The target is an RNase H type-1 domain-containing protein from Acereae, the maple tribe, and the sequence used here may be just one domain of it.

Target sequence: MVNSPGFYRVVWHPPTGTNCIKVNVDGCSKGNPGPAGCGGVFRVDNGRYIGAFAANLGFKDSVFAELMGIIMAVELAHSRRWRNLWIESDSTMALKLLTTDSLHKVPAELVDRWLKCKSLVQEMDISCSHVYREGNVVADILANMGLCFPLPVWLECPPAPIHRDLVHDSLGLPRYRIIQSH

The site brings together both ends of the target's chain. The binder is a 71-residue miniprotein with two helices joined by a loop.

Starting binder sequence: MSLEKLKKIREEMEADLAELMRKEEALLDKAERTAIWPYDVSEEDKAEQRRLNAEAIAMGEKYERKVKAVL

Backbone model:
Amino acid sequence: MVNSPGFYRVVWHPPTGTNCIKVNVDGCSKGNPGPAGCGGVFRVDNGRYIGAFAANLGFKDSVFAELMGIIMAVELAHSRRWRNLWIESDSTMALKLLTTDSLHKVPAELVDRWLKCKSLVQEMDISCSHVYREGNVVADILANMGLCFPLPVWLECPPAPIHRDLVHDSLGLPRYRIIQSH
Amino acid sequence: MSLEKLKKIREEMEADLAELMRKEEALLDKAERTAIWPYDVSEEDKAEQRRLNAEAIAMGEKYERKVKAVL
């Protein structure tokens, strides 16, 4: 409180360069564990939307859902021959699992698929970053939308619930965290 | 006495931030009305965001200086 009044500005950053595709991923689990979904949005320079996915995961915990977001993003990018992929997530655990050889906390039912995902990553030019949840809003909406579909979906056109946040991100507008100190 | 000064600085900062957030919301409203899939925003709107971002940075520096002057 006494040091300074303040706020954090959280900004989503677009990929740069003509061949880099950025995917923001997220997972959700209502009640954790509970009804779970995952989703992700692929964008290129200037934040231009090129596709998204959303999936119902059934009854799972949040770790399962966040890893599935990464798995599906890699599988979809690989099948589309999108070799230069920037993966961004608000889950530091999921990113650590992706960038190391550890299987710590990977759900047993995902281990084989996770290992295959890591082998696909070796065929690609992958980079990773963490973003605070306020910079991952589009992916969060898609993950929650996943609960509404019986099967995983590819969304060629952006669905209405993400339109405003796609514009928000493309403008580079911040979302604010007010520092509360007393 | 310096606690009272810190309270006034916080109130001033919150008012300035509220005004900046109103400008940012207005820009977003405008950009949303004019954005066409695949959600390319206009260069005019990007330029306005850059001006607002510079304003946000200046605000942070202003209030950091004010707090330091009281402490």

On the target, a helix presents Arg164, Val167, His168 and Leu171, then leads into a loop containing Gly172, Leu173 and Pro174. Strands supply Phe7, Arg9 and Tyr176, and Pro5 lies in the N-terminal loop.

Every structure and binding effect described here is inferred by computation, not observed in an experiment. All mutations are in the binder, and each mutant is built from and compared with the working design, the best one so far.

Q: What happens with D29W and Q49L?

A: Predicted affinity falls sharply. In the starting binder, Asp29 forms a salt bridge with the target's Arg164, while Gln49 hydrogen-bonds to the backbone of the target's Gly172 and rests against Leu173. Neither tryptophan nor leucine can reproduce those polar interactions. The mutant cannot be placed on the target with confidence, and either mutation could be responsible.

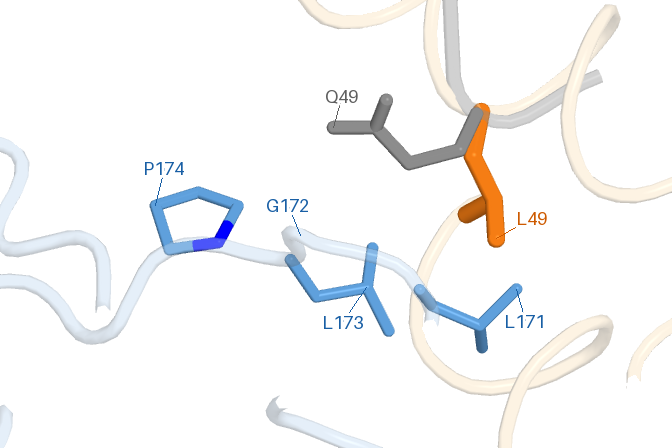
Q49L overlaid on the earlier design's pose near target Gly172 and Leu173, with the old side chain gray, the new one orange and target residues blue. These views use one predicted model apiece and draw its polar contacts as dashes; some don't hold up in repeat predictions, and the text doesn't count them.

Q: How does V67S fare?

A: Predicted binding is essentially unchanged. Val67, late in the binder's second helix, lies against the target's Ser4 and Pro5, whereas the smaller serine only grazes Pro5. This contact seems to contribute little, and the working design keeps valine.

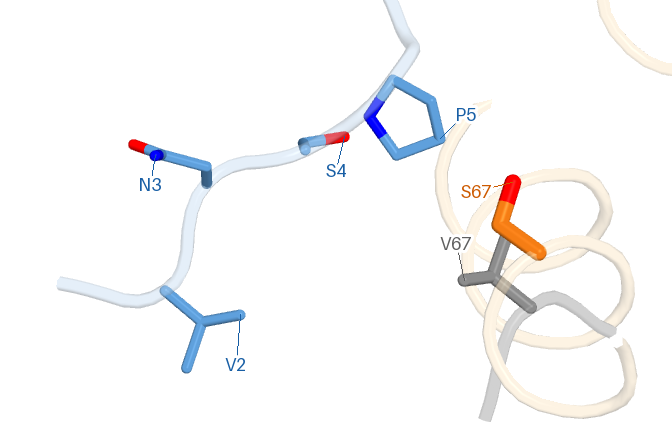
V67S beside target Ser4 and Pro5.

Q: What about E24F together with Q49Y?

A: This mutant is a far poorer predicted binder. Glu24, in the binder's first helix, lies across the target's Leu173, Pro174 and Tyr176 and hydrogen-bonds to that tyrosine. Phenylalanine cannot make the bond, and tyrosine at binder position 49 may be too rigid to fit against the target's Gly172 as glutamine does. No reliable pose emerges to separate the two effects.

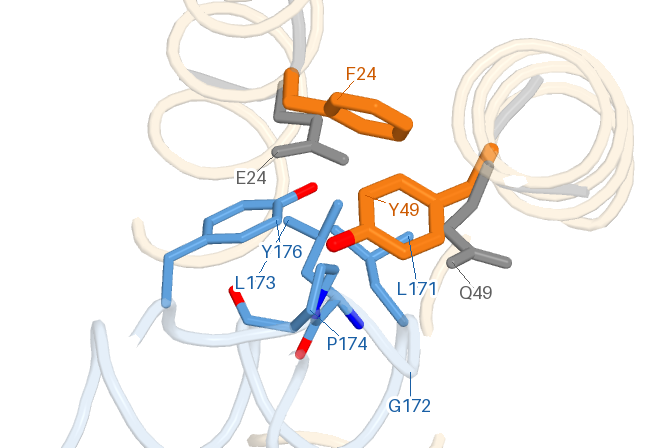
Q49Y and E24F overlaid on the earlier design's pose, near target Gly172, Leu173, Pro174 and Tyr176.

Q: And E24K on its own?

A: Predicted affinity is much lower, and the binding pose is again uncertain. This time the loss belongs to one position. Lysine keeps a long, flexible chain but reverses the charge and cannot accept a hydrogen bond from the target's Tyr176. Phenylalanine cannot either, which suggests that the binder's Glu24 carboxylate is an important anchor.

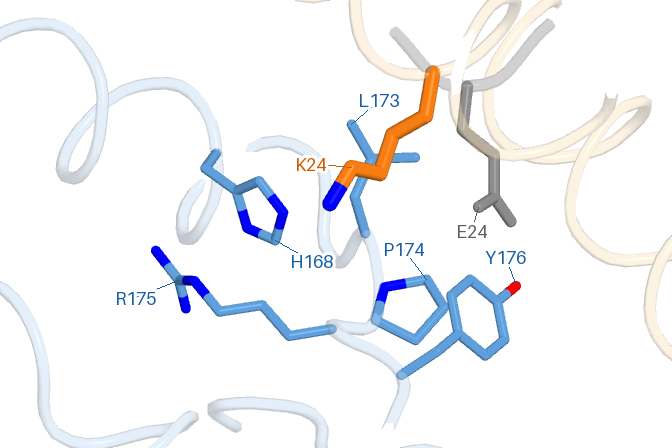
E24K near target Leu173, Pro174 and Tyr176.

Q: What does V41F do?

A: Predicted affinity rises. Val41, in the binder's loop, touches the target's Ser170 and Leu171, and phenylalanine keeps both while reaching Val167 as well. The binder's Leu27 also settles against the target's Leu171. Covering more of this hydrophobic helix face apparently outweighs some losses: the binder's Lys46 gives up a hydrogen bond to the target's Asn46, and its Leu28 and Gln49 slip off the target's Leu173. V41F joins the working design.

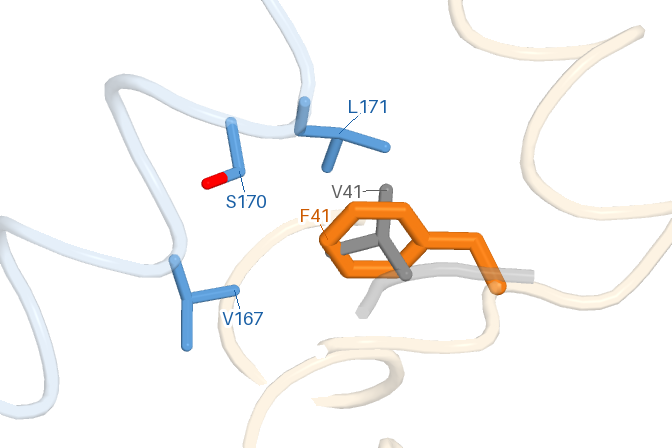
V41F with target Val167, Ser170 and Leu171.

Q: How do E25L and A56V perform as a pair?

A: Predicted binding is reduced. Leucine at position 25 in the binder's first helix gives up a salt bridge to the target's Arg164. In the second helix, Ala56 only brushes the target's Phe7, Arg9 and Tyr176, and valine presses against them more fully. Meanwhile the binder's Ile9 and Arg10 lose touch with the target's Pro5, although its Glu64 gains contact there. Valine may nudge the binder out of position, but the lost salt bridge could also matter.

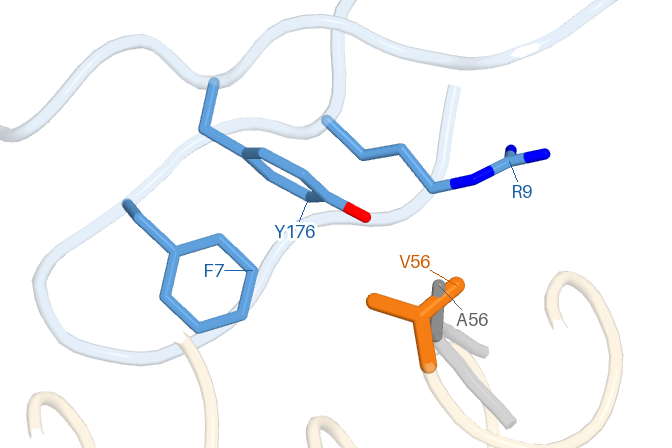
A56V among target Phe7, Arg9 and Tyr176.

Q: What comes of I9W with E25T?

A: Predicted affinity stays about level. Tryptophan extends the binder's Ile9 contact from the target's Pro5 to Gly6, but the binder's Arg10, Met13 and Val67 all come away from Pro5. Threonine at binder position 25 scarcely reaches the target's Arg164. Unless the two effects cancel, the Glu25 salt bridge looks dispensable. Neither mutation is kept.

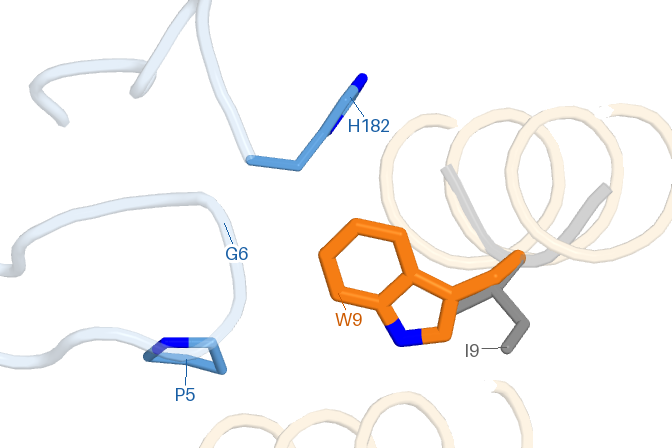
I9W next to target Pro5 and Gly6.

Q: What is the effect of L17V, M21Y and V67T?

A: By the model, this mutant is far less likely to bind. The binder's Leu17 spans the target's Phe7, Tyr176 and Ile178, and the shorter valine no longer reaches Ile178. The binder's flexible Met21 leans on the target's Tyr176, while tyrosine in its place finds no stable contact. Threonine at binder position 67 still touches the target's Pro5. Since serine is tolerated there, weakened hydrophobic packing at positions 17 and 21 is the likelier cause.

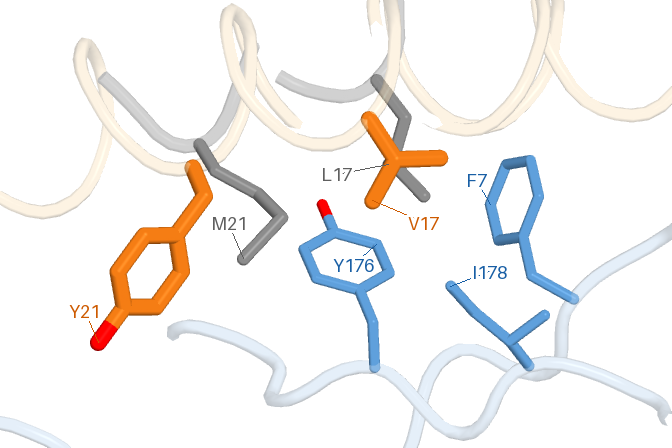
L17V and M21Y facing target Phe7, Tyr176 and Ile178.

Q: Where does A56Q leave things?

A: Predicted affinity is lower. Glutamine reaches further than alanine, contacting the target's Phe7 and hydrogen-bonding to its Arg9. Elsewhere, though, the binder's Gln49 loses its bond to the target's Gly172 backbone, and the binder's Leu27 leaves the target's Leu171. Together with the valine mutant, this suggests that bulk at position 56 disturbs the wider fit.

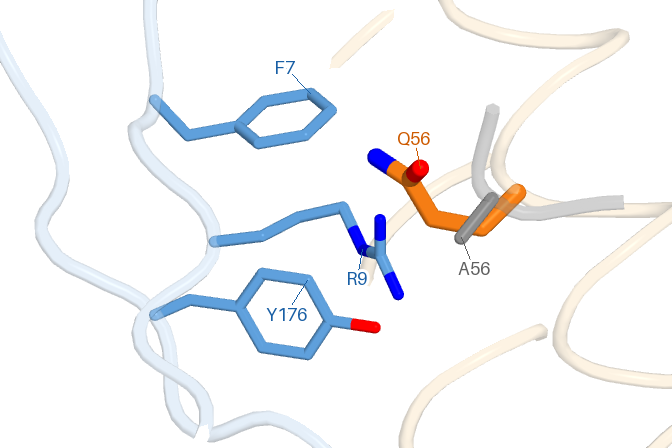
A56Q with target Phe7, Arg9 and Tyr176.

Q: How about L6R combined with L28R?

A: The pair makes a poorer predicted binder. The binder's Leu6 hardly touches the target's Pro5, and arginine there makes no lasting contact. The binder's Leu28 sits on the target's Arg164, Val167 and His168. Arginine covers the same residues but brings a positive charge close to Arg164, and the binder's Glu25 salt bridge disappears. Repulsion is a plausible cause, though the binder's Ile9 and Met13 also lose the target's Pro5, so L6R may contribute.

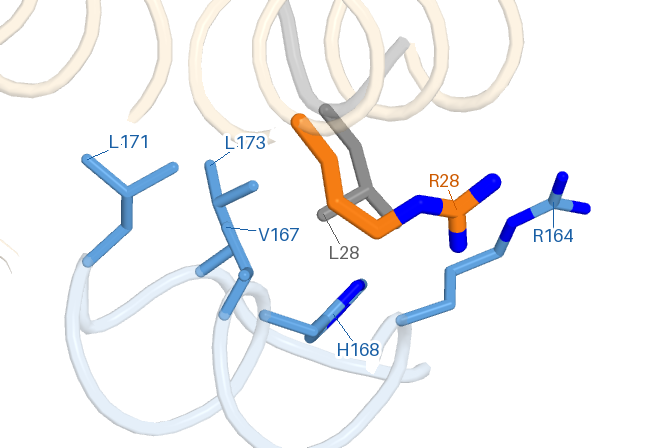
L28R against target Arg164, Val167 and His168.

Q: What follows from L17N, L28F and L71D?

A: Predicted binding is greatly reduced, and the model settles on no trustworthy pose. Asparagine puts a polar group where the binder's Leu17 meets the target's Phe7, Tyr176 and Ile178. Phenylalanine adds a rigid ring where the binder's Leu28 fits against the target helix. The binder's terminal Leu71 only skims the target's Ser4, so the other two mutations are the stronger suspects, though neither is isolated.

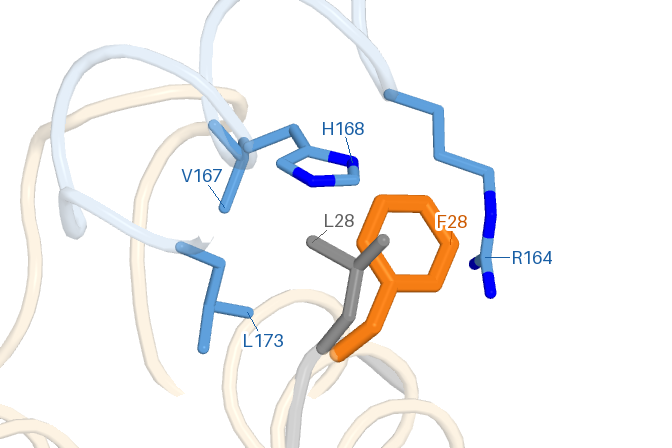
L28F overlaid on the earlier design's pose, by target Arg164, Val167, His168 and Leu173.

Q: What does E25S do alone?

A: The change makes no real difference to predicted affinity. Serine replaces the salt bridge to the target's Arg164 with a hydrogen bond, and the binder's Gln49 regains contact with the target's Leu173. As with threonine, a charge seems unnecessary here, perhaps because the binder has Asp29 and Glu32 near the same arginine. The working design retains Glu25.

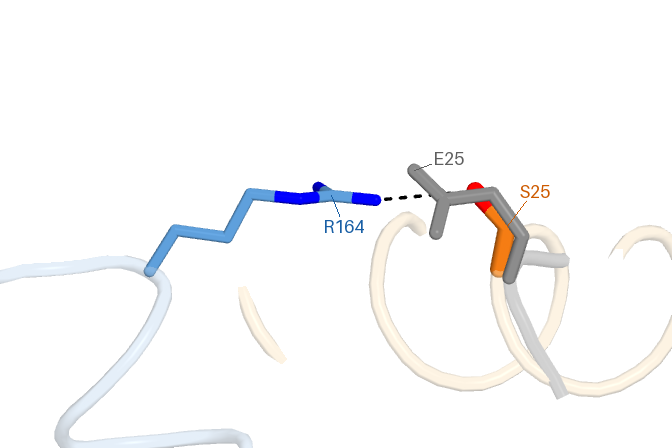
E25S beside target Arg164.

Q: What happens when R10Q, M13E and E25D are combined?

A: Predicted affinity falls. The binder's Arg10 touches the target's Pro5 and Ser181 and hydrogen-bonds to the Ile179 backbone, and glutamine holds none of this. The binder's Met13 covers the target's Pro5, Gly6 and Phe7. Glutamate keeps Phe7 and hydrogen-bonds to Ser4 and the Gly6 backbone, but no longer covers Pro5. The short aspartate at binder position 25 hardly reaches the target's Arg164. Given the tolerance for serine and threonine there, the other two mutations probably cost more.

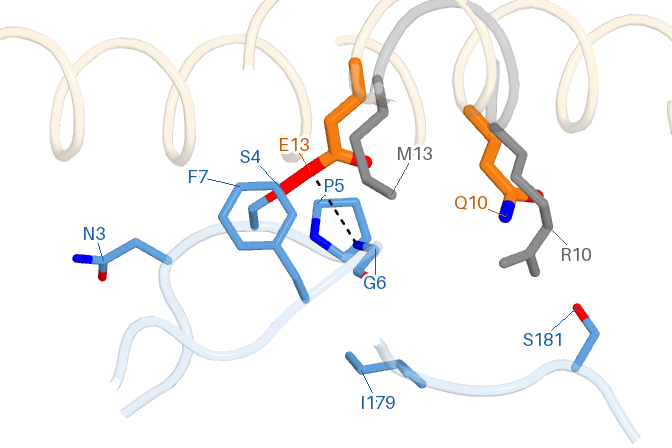
M13E and R10Q near target Ser4, Pro5, Gly6, Phe7, Ile179 and Ser181.

Q: How do A56S and I57T fare?

A: Predicted binding is about the same. Serine at binder position 56 hydrogen-bonds to the target's Arg9 and touches Tyr176. Threonine at 57, like isoleucine, stays at the edge of that arginine's reach. Serine is close to alanine in size, which fits the idea that position 56 suits small residues. Neither mutation is carried forward.

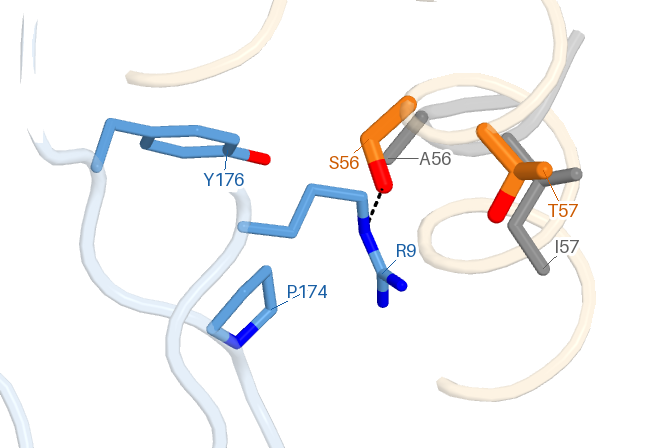
A56S and I57T near target Arg9 and Tyr176.

Q: And L6I?

A: The mutant is about as likely to bind as the working design, by the model. Isoleucine, near the start of the binder's first helix, sits more firmly against the target's Pro5 than leucine does. This peripheral contact seems to add little, and Leu6 stays.

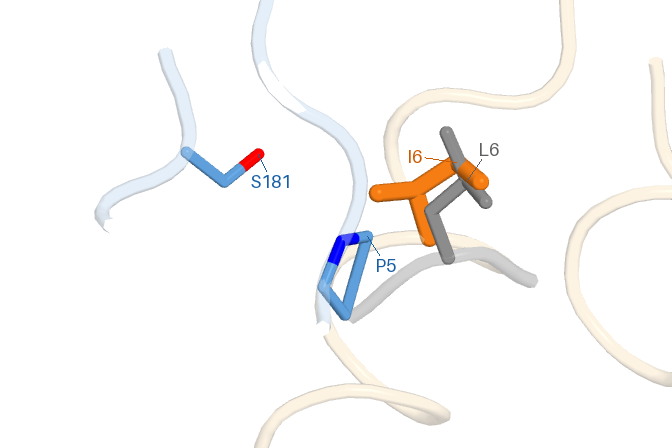
L6I with target Pro5 and Ser181.

Q: What is the result of Q49R, N53D and M59L?

A: Predicted binding is improved. All three lie in the binder's second helix. Arginine at 49 shifts the backbone hydrogen bond from the target's Gly172 to Leu171 and lies along Leu171 and Leu173. Unlike the leucine and tyrosine tried here, it shares glutamine's flexible chain and polar tip. Aspartate at 53 turns a hydrogen bond with the target's Arg9 into a salt bridge, and leucine at 59 preserves methionine's contact with the target's Phe7. The credit cannot be divided, and all three enter the working design.

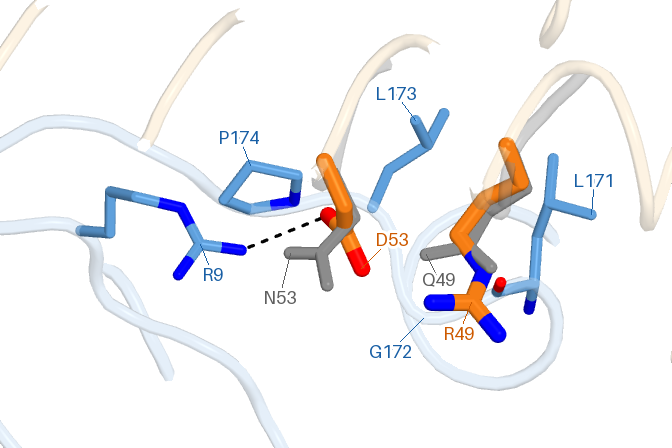
Q49R and N53D with target Arg9, Leu171, Gly172 and Leu173.

Q: What do W37S and E64K do?

A: Predicted affinity is higher. In the working design, neither Trp37 in the binder's loop nor Glu64 in its second helix makes consistent contact with the target, and neither do their replacements. The contacts therefore do not explain the gain. Both mutations are kept.

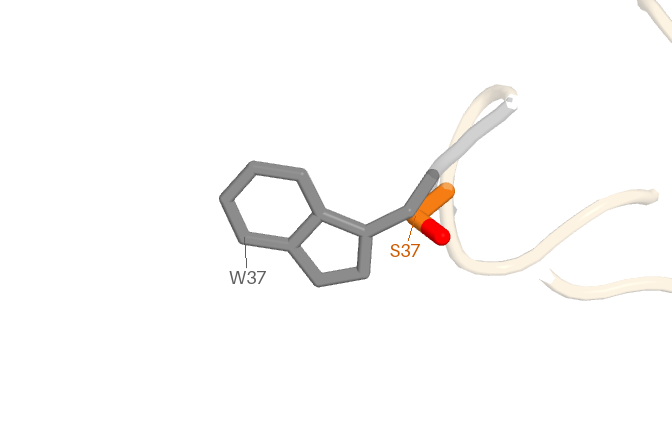
W37S, with no target residue close enough to be drawn.

The best design overall carries W37S, V41F, Q49R, N53D, M59L and E64K. It is a far better predicted binder than the starting design, and its interface is modelled with confidence.

Final binder sequence: MSLEKLKKIREEMEADLAELMRKEEALLDKAERTAISPYDFSEEDKAERRRLDAEAIALGEKYKRKVKAVL

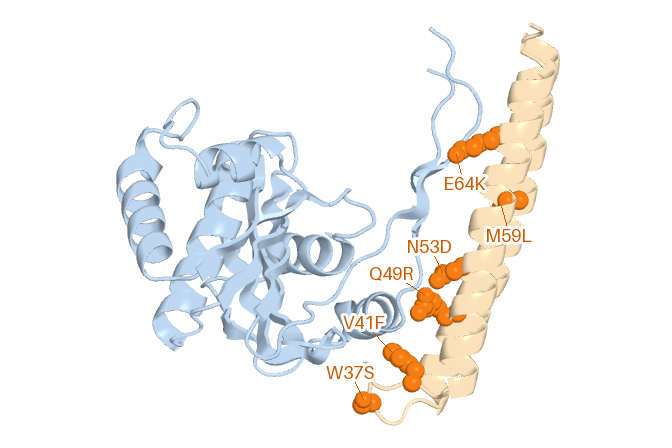
The final complex, with the target pale blue, the binder pale orange and side chains that differ from the start as orange spheres.

So what does this target want from a binder? The predictions favor hydrophobic cover over two areas. On the target's helix, Val167 and Leu171 suit an aromatic ring at binder position 41, supported by Leu27 and Leu28. Across the target's Pro5, Phe7, Tyr176 and Ile178, they favor flexible nonpolar side chains such as the binder's Met13, Leu17 and Met21, although these are only tested in combinations.

The best-supported polar anchor is the binder's Glu24, bonded to the target's Tyr176. The favored design also has a long hydrogen-bond donor at position 49 for the target's backbone around Leu171, an aspartate at 53 for the target's Arg9, and Arg10 reaching the target's Ile179 backbone. Its acidic Asp29 and Glu32 face the target's Arg164, while binder positions 6, 25 and 67 accept some substitutions with little predicted effect.

The predictions argue against replacing the binder's Glu24 and against bulk at position 56, where alanine or serine fits. More tentatively, they disfavor a shorter or polar residue at 17, leucine or an aromatic ring at 49, and positive charge beside the target's Arg164.